Shaping a minibinder against a DUF4160 protein

The target is a DUF4160 domain-containing protein from Verrucomicrobiota, and the sequence used may be one domain of it: MPVLSKFYGIVIRMVFTRAFAAHFHAIYGQCELMVGIAPLRVIQGDAPLRVQDMVLEWAAAHQRELLDDWIRCGSALPPLPIAPLQ

Its site combines a helix running through Q63 to S75, loops around F16 to A22 and I37 to P39, and a strand bearing R41.

The starting minibinder has 92 residues: DNVHKEVVKLLKEAAKVMKKKLSKKEIKVLNESFEDFKNGEIQEASALAYLALRAGDKSLVKILKKIIKAAKKSPRFEDAVEVFQFALNELQ

All structures and binding effects described here are predicted by computation, and none is measured in a laboratory. Each mutant is made from the best design so far and compared with it. Target residues are marked as such below, and all others belong to the binder.

Q: What does D79M, in helix 5 of the binder, do?

A: It underperforms the start in silico and is dropped. Neither design has a reliable placement on the target, so contacts cannot explain the difference.

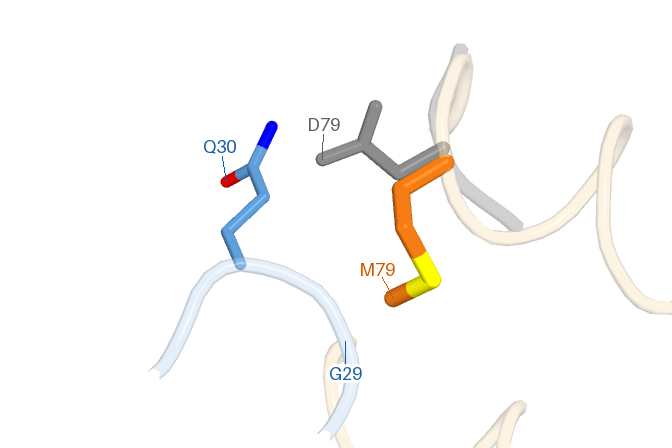
D79M near target G29 and Q30, with the old binder laid onto the new pose, the old side chain gray, the new one orange and target residues blue. In every panel, a dashed line is a polar contact in that particular model; some don't hold up in repeat predictions, and the text doesn't count them.

Q: How does A47T, in helix 3, fare?

A: It comes out far ahead in the prediction and becomes the best design so far. The binder now takes a well-defined position, with T47 hydrogen bonding to target W70. Threonine offers a hydroxyl that alanine lacks, which plausibly anchors the helix while adding little bulk.

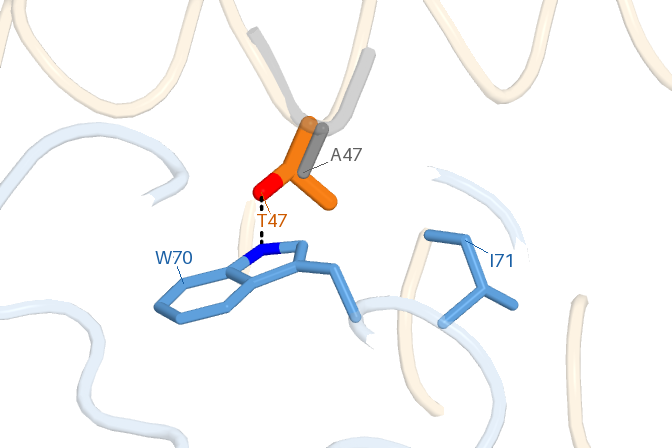
A47T with target W70 and I71.

Q: What follows from D36G + V83A, in helices 2 and 5?

A: The modelled interaction gets stronger, and both changes are kept. G36 gives up the aspartate's salt bridge to target R18, but E44 forms one instead. A83 only grazes target A38, where valine rested, and F86 now packs there. The smaller residues may make way for better-placed partners, though neither change is tested alone.

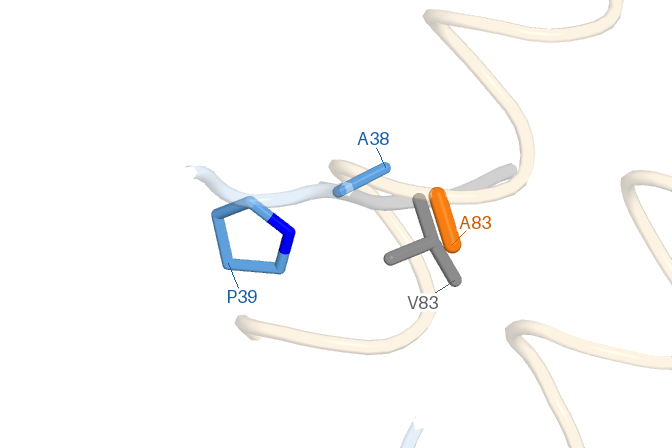
V83A with target A38 and P39.

Q: What about V29M + R54Y, in helices 2 and 3?

A: The prediction is essentially level, and the pair is not kept. M29 reaches beyond target G74 to target F16 and I71. Y54 stays against target I71 but loses the salt bridge to target D68, and Y50 shifts toward the target's loops. Gains and losses may cancel.

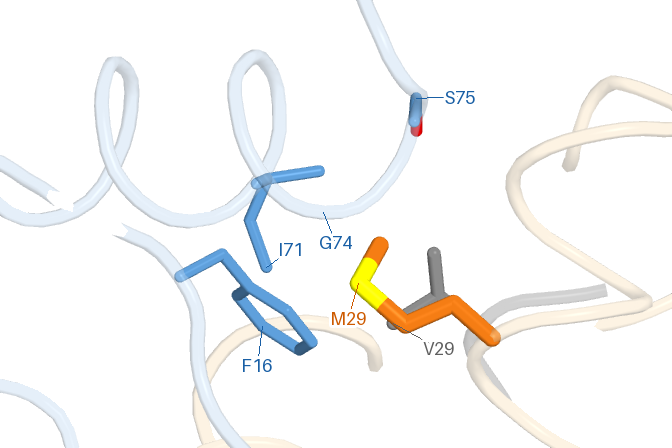
V29M with target F16, I71, G74 and S75.

Q: What does reversing a charge in helix 2 with E26R do?

A: It is predicted to destabilize the complex greatly and is discarded. Arginine lies against target I71, which glutamate only brushed, while R54 leaves that residue and F86 leaves target A38. The longer, positive side chain may compete with R54 and shift the binder.

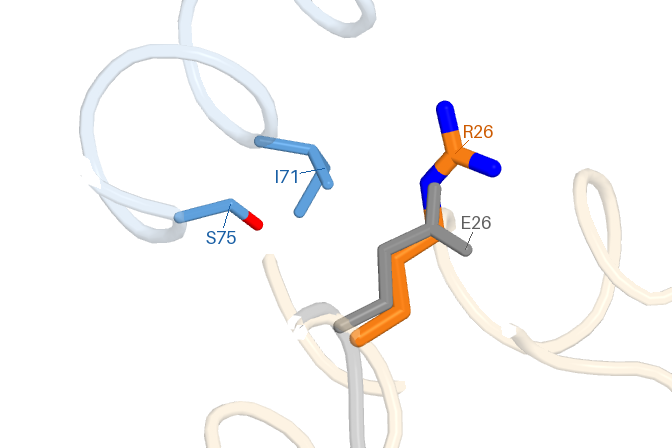
E26R with target I71 and S75.

Q: How does Y50F + E82A, in helices 3 and 5, compare?

A: This mutant outperforms the best design so far in silico and replaces it. Y50 hydrogen bonded to target R64 and D68. Without the hydroxyl, F50 sits among target A22, I37, A38, L67, W70 and I71, a hydrophobic pocket suited to a plain aromatic ring. A82 still touches target P39 but loses a salt bridge to target R41. Burial of the ring is a plausible reason, but the two changes cannot be separated.

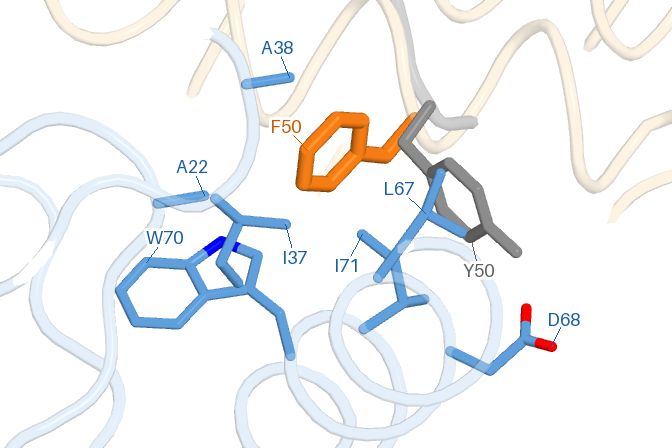
Y50F with target A22, I37, A38, L67, D68, W70 and I71.

Q: What happens with S46I + R54L, both in helix 3?

A: The modelled interaction gets much weaker, so neither is kept. I46 trades a hydrogen bond to the backbone of target A22 for nonpolar contact with target A21 and A22. L54 retains target I71 but loses target L67 and the salt bridge to target D68. Either lost polar link could contribute.

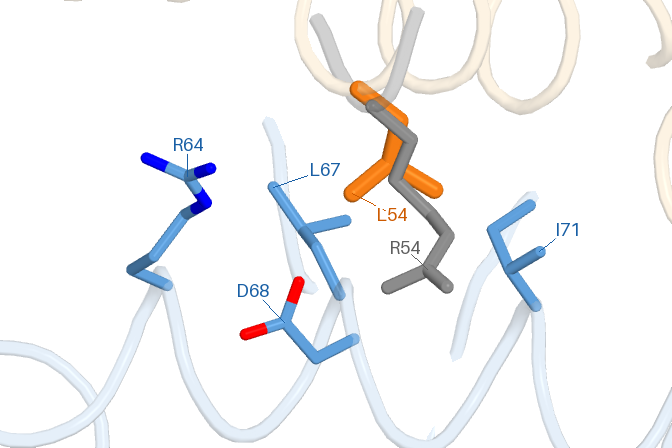
R54L with target R64, L67, D68 and I71.

Q: And V29L alone, in helix 2?

A: It makes no clear difference in silico, and valine stays. Like methionine earlier, leucine adds target F16 and I71 to the contact with target G74. Extra hydrophobic contact here seems to bring little.

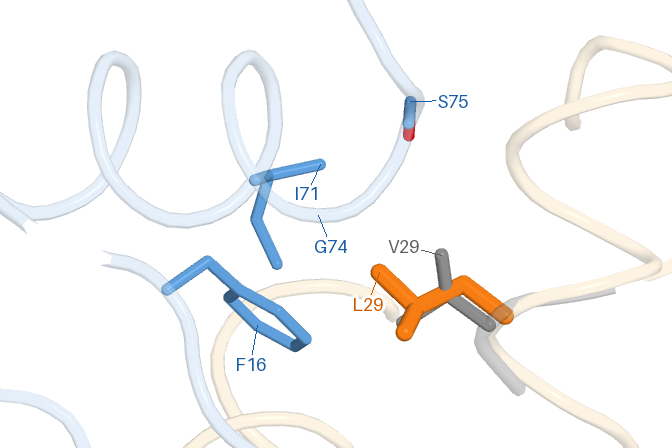
V29L with target F16, I71, G74 and S75.

Q: Where does D79I + E90W, in helix 5, land?

A: It comes out far behind in the prediction and is set aside. I79 still meets target P39 and W90 lies against target R64, but the salt bridges to target R41 and R64 are gone. F50 also slips off target I37. These arginines appear to prefer acidic partners to hydrophobic cover.

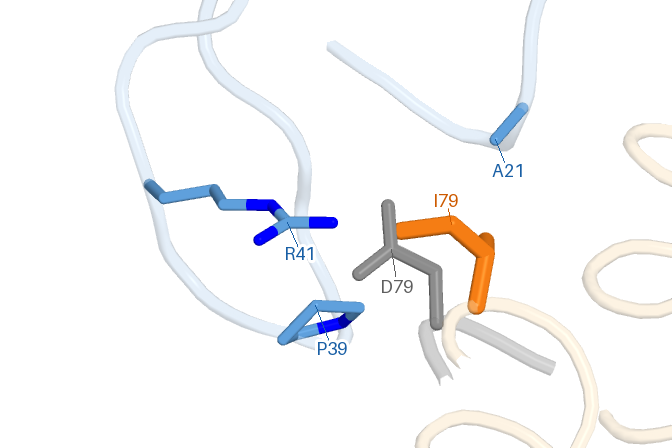
D79I with target A21, P39 and R41.

Q: What is the effect of T47Y + F86N, in helices 3 and 5?

A: The pair badly underperforms in silico and is dropped. The binder can no longer be placed with confidence. Previously T47 touched target F16 and hydrogen bonded to target W70, while F86 covered target A38, Q63 and L67. Tyrosine may be too large for the first spot, or asparagine too small and polar for the second.

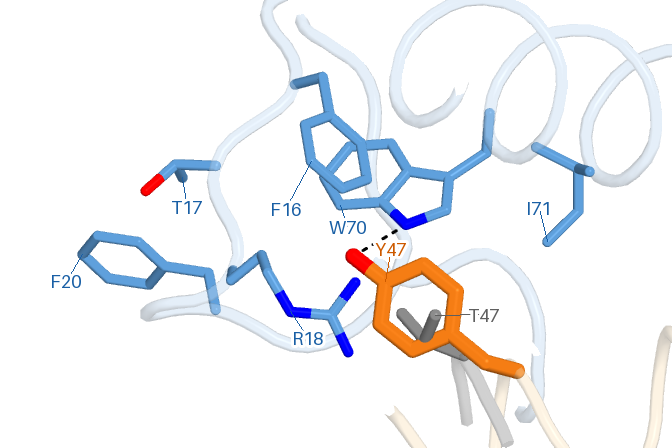
T47Y with target F16, T17, R18, F20, W70 and I71.

Q: How does E44Y + E90L, in helices 3 and 5, turn out?

A: A large destabilization of the complex is predicted, and both glutamates stay. Y44 leaves target R18 to hydrogen bond with the backbone of target A19, and L90 touches target R64 without pairing with its charge. E32 takes up a salt bridge to target R18, apparently too little to make up for those lost.

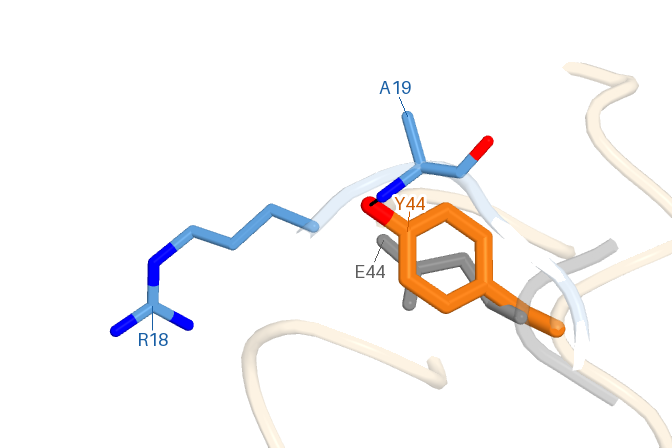
E44Y with target R18 and A19.

Q: What does D79Y do in helix 5?

A: The modelled interaction holds about steady, and the change is not adopted. Tyrosine loses the salt bridge to target R41, but it rests on target A21 and P39 and hydrogen bonds to the latter's backbone. Neighbouring E78 now pairs with target R41, which may offset the loss.

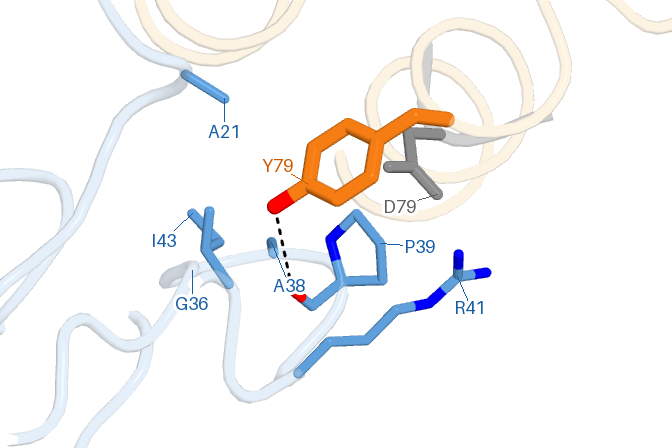
D79Y with target A21, G36, A38, P39, R41 and I43.

Q: What comes of E26Y + L53D, in helices 2 and 3?

A: This mutant falls far behind in the prediction and is discarded. Y26 spreads from target I71 to target S75 and L77, and D53 swaps packing against target R64 for a salt bridge. Meanwhile F50 loses target I37 and R54 loses target L67, so the new contacts may come at the expense of the central fit.

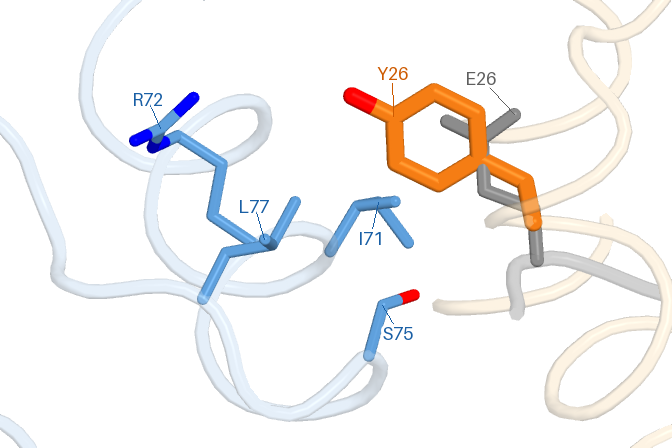
E26Y with target I71, R72, S75 and L77.

Q: How does the complex respond to I42E, in helix 3?

A: Its predicted stability hardly moves, and isoleucine stays. Neither side chain makes lasting contact with the target, which probably explains why a new charge is tolerated.

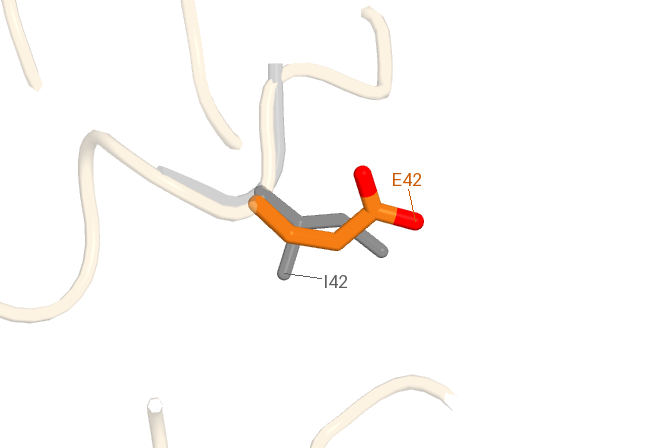
I42E, with no target residue near enough to draw.

Q: What about K25I + D79N, in helices 2 and 5?

A: The modelled interaction gets weaker, and the pair is left out. I25 touches target S75 as lysine did. N79 keeps target P39 but, being neutral, loses the salt bridge to target R41, and this time E78 does not step in. That may contribute, although E26, E32 and R54 also lose contacts.

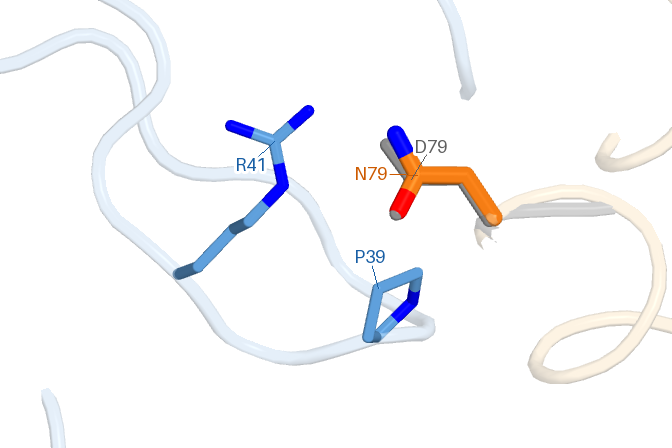
D79N with target P39 and R41.

Q: How does E26D + F86M, in helices 2 and 5, fare?

A: It underperforms by a wide margin in silico and is dropped. The shorter D26 scarcely reaches target I71, and M86 keeps target A38 and L67 but loses target Q63. F50 pulls away from target A22, I37 and A38. Preserving charge and hydrophobicity seems insufficient when length and shape differ.

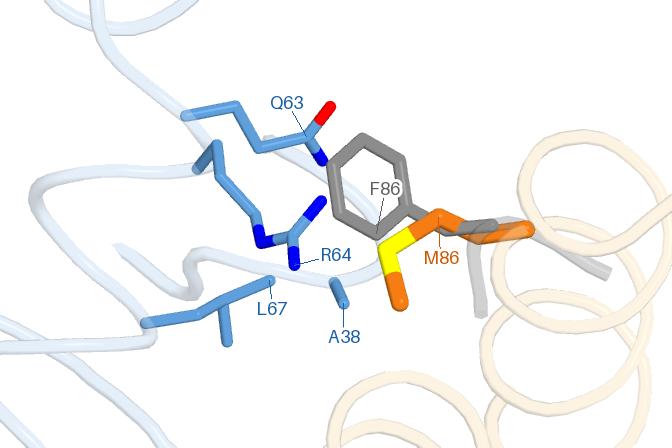
F86M with target A38, Q63, R64 and L67.

Q: What do the larger side chains of G36Q + A83L do in helices 2 and 5?

A: They are predicted to destabilize the complex severely and are not kept. Q36, like glycine, only skims target R18, while L83 presses on target A38. E26 loses target I71, and the contacts around target R18 rearrange. Together with D36G + V83A, this suggests that at least one of these positions should stay small.

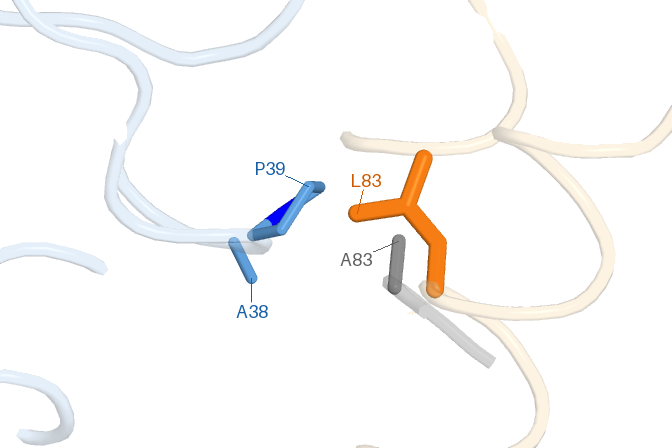
A83L with target A38 and P39.

Q: What happens with S46F alone, in helix 3?

A: The prediction puts it far behind, and serine stays. The hydroxyl that bonded to the backbone of target A22 is gone, and the binder has no dependable placement. As S46I also hinted, this spot probably has room only for a small polar side chain.

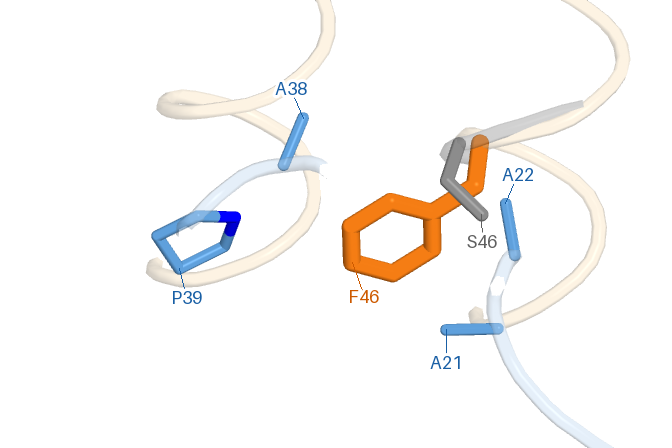
S46F with target A21, A22, A38 and P39.

Q: How does L53Q + F86V, in helices 3 and 5, compare?

A: It underperforms in silico and is set aside. Q53 makes only glancing contact with target R64, where leucine packed. V86 holds target A38 and Q63 but misses target L67, which R54 also loses. Thinner packing along the target's helix is a likely cause.

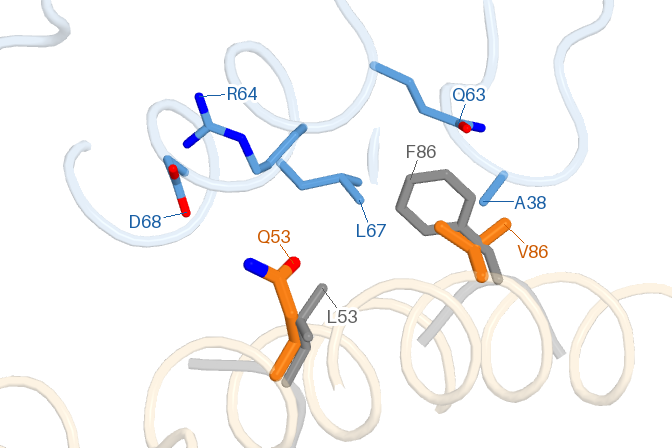
F86V and L53Q with target A38, Q63, R64, L67 and D68.

The best design overall carries D36G + A47T + Y50F + E82A + V83A. It comes out far ahead of the start in the prediction, with a confidently modelled interface: DNVHKEVVKLLKEAAKVMKKKLSKKEIKVLNESFEGFKNGEIQEASTLAFLALRAGDKSLVKILKKIIKAAKKSPRFEDAVAAFQFALNELQ

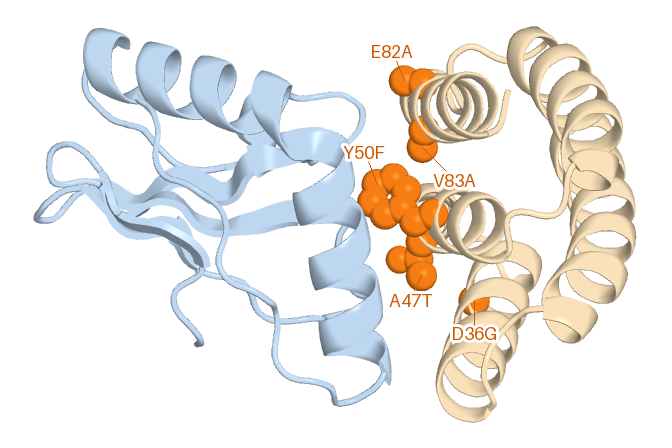
The final complex, with the target pale blue, the binder pale orange and side chains that differ from the start as orange spheres.

What this target wants, as far as the predictions show, is a hydrophobic centre held by short hydrogen bonds. They favor phenylalanine at binder position 50, in the pocket between the target's loops and helix, and another at 86, across target A38, Q63 and L67. L51, L53 and R54 line the target's helix. Small hydroxyl-bearing residues suit positions 46 and 47, and A47T is the only gain traced to a single change.

Around that centre, the predictions favor acids facing the target's arginines: E44 for target R18, E90 for target R64, and D79 or a neighbouring acid for target R41. They also favor glutamate at 26 and small residues at 36 and 83, while 29 and 42 tolerate the changes tried. They disfavor bulk at 46 or 47, a positive charge at 26, loss of the ring at 86 and unpaired target arginines, though much of this evidence comes from paired changes. New contacts at the rim are best avoided when they draw F50 away from its pocket.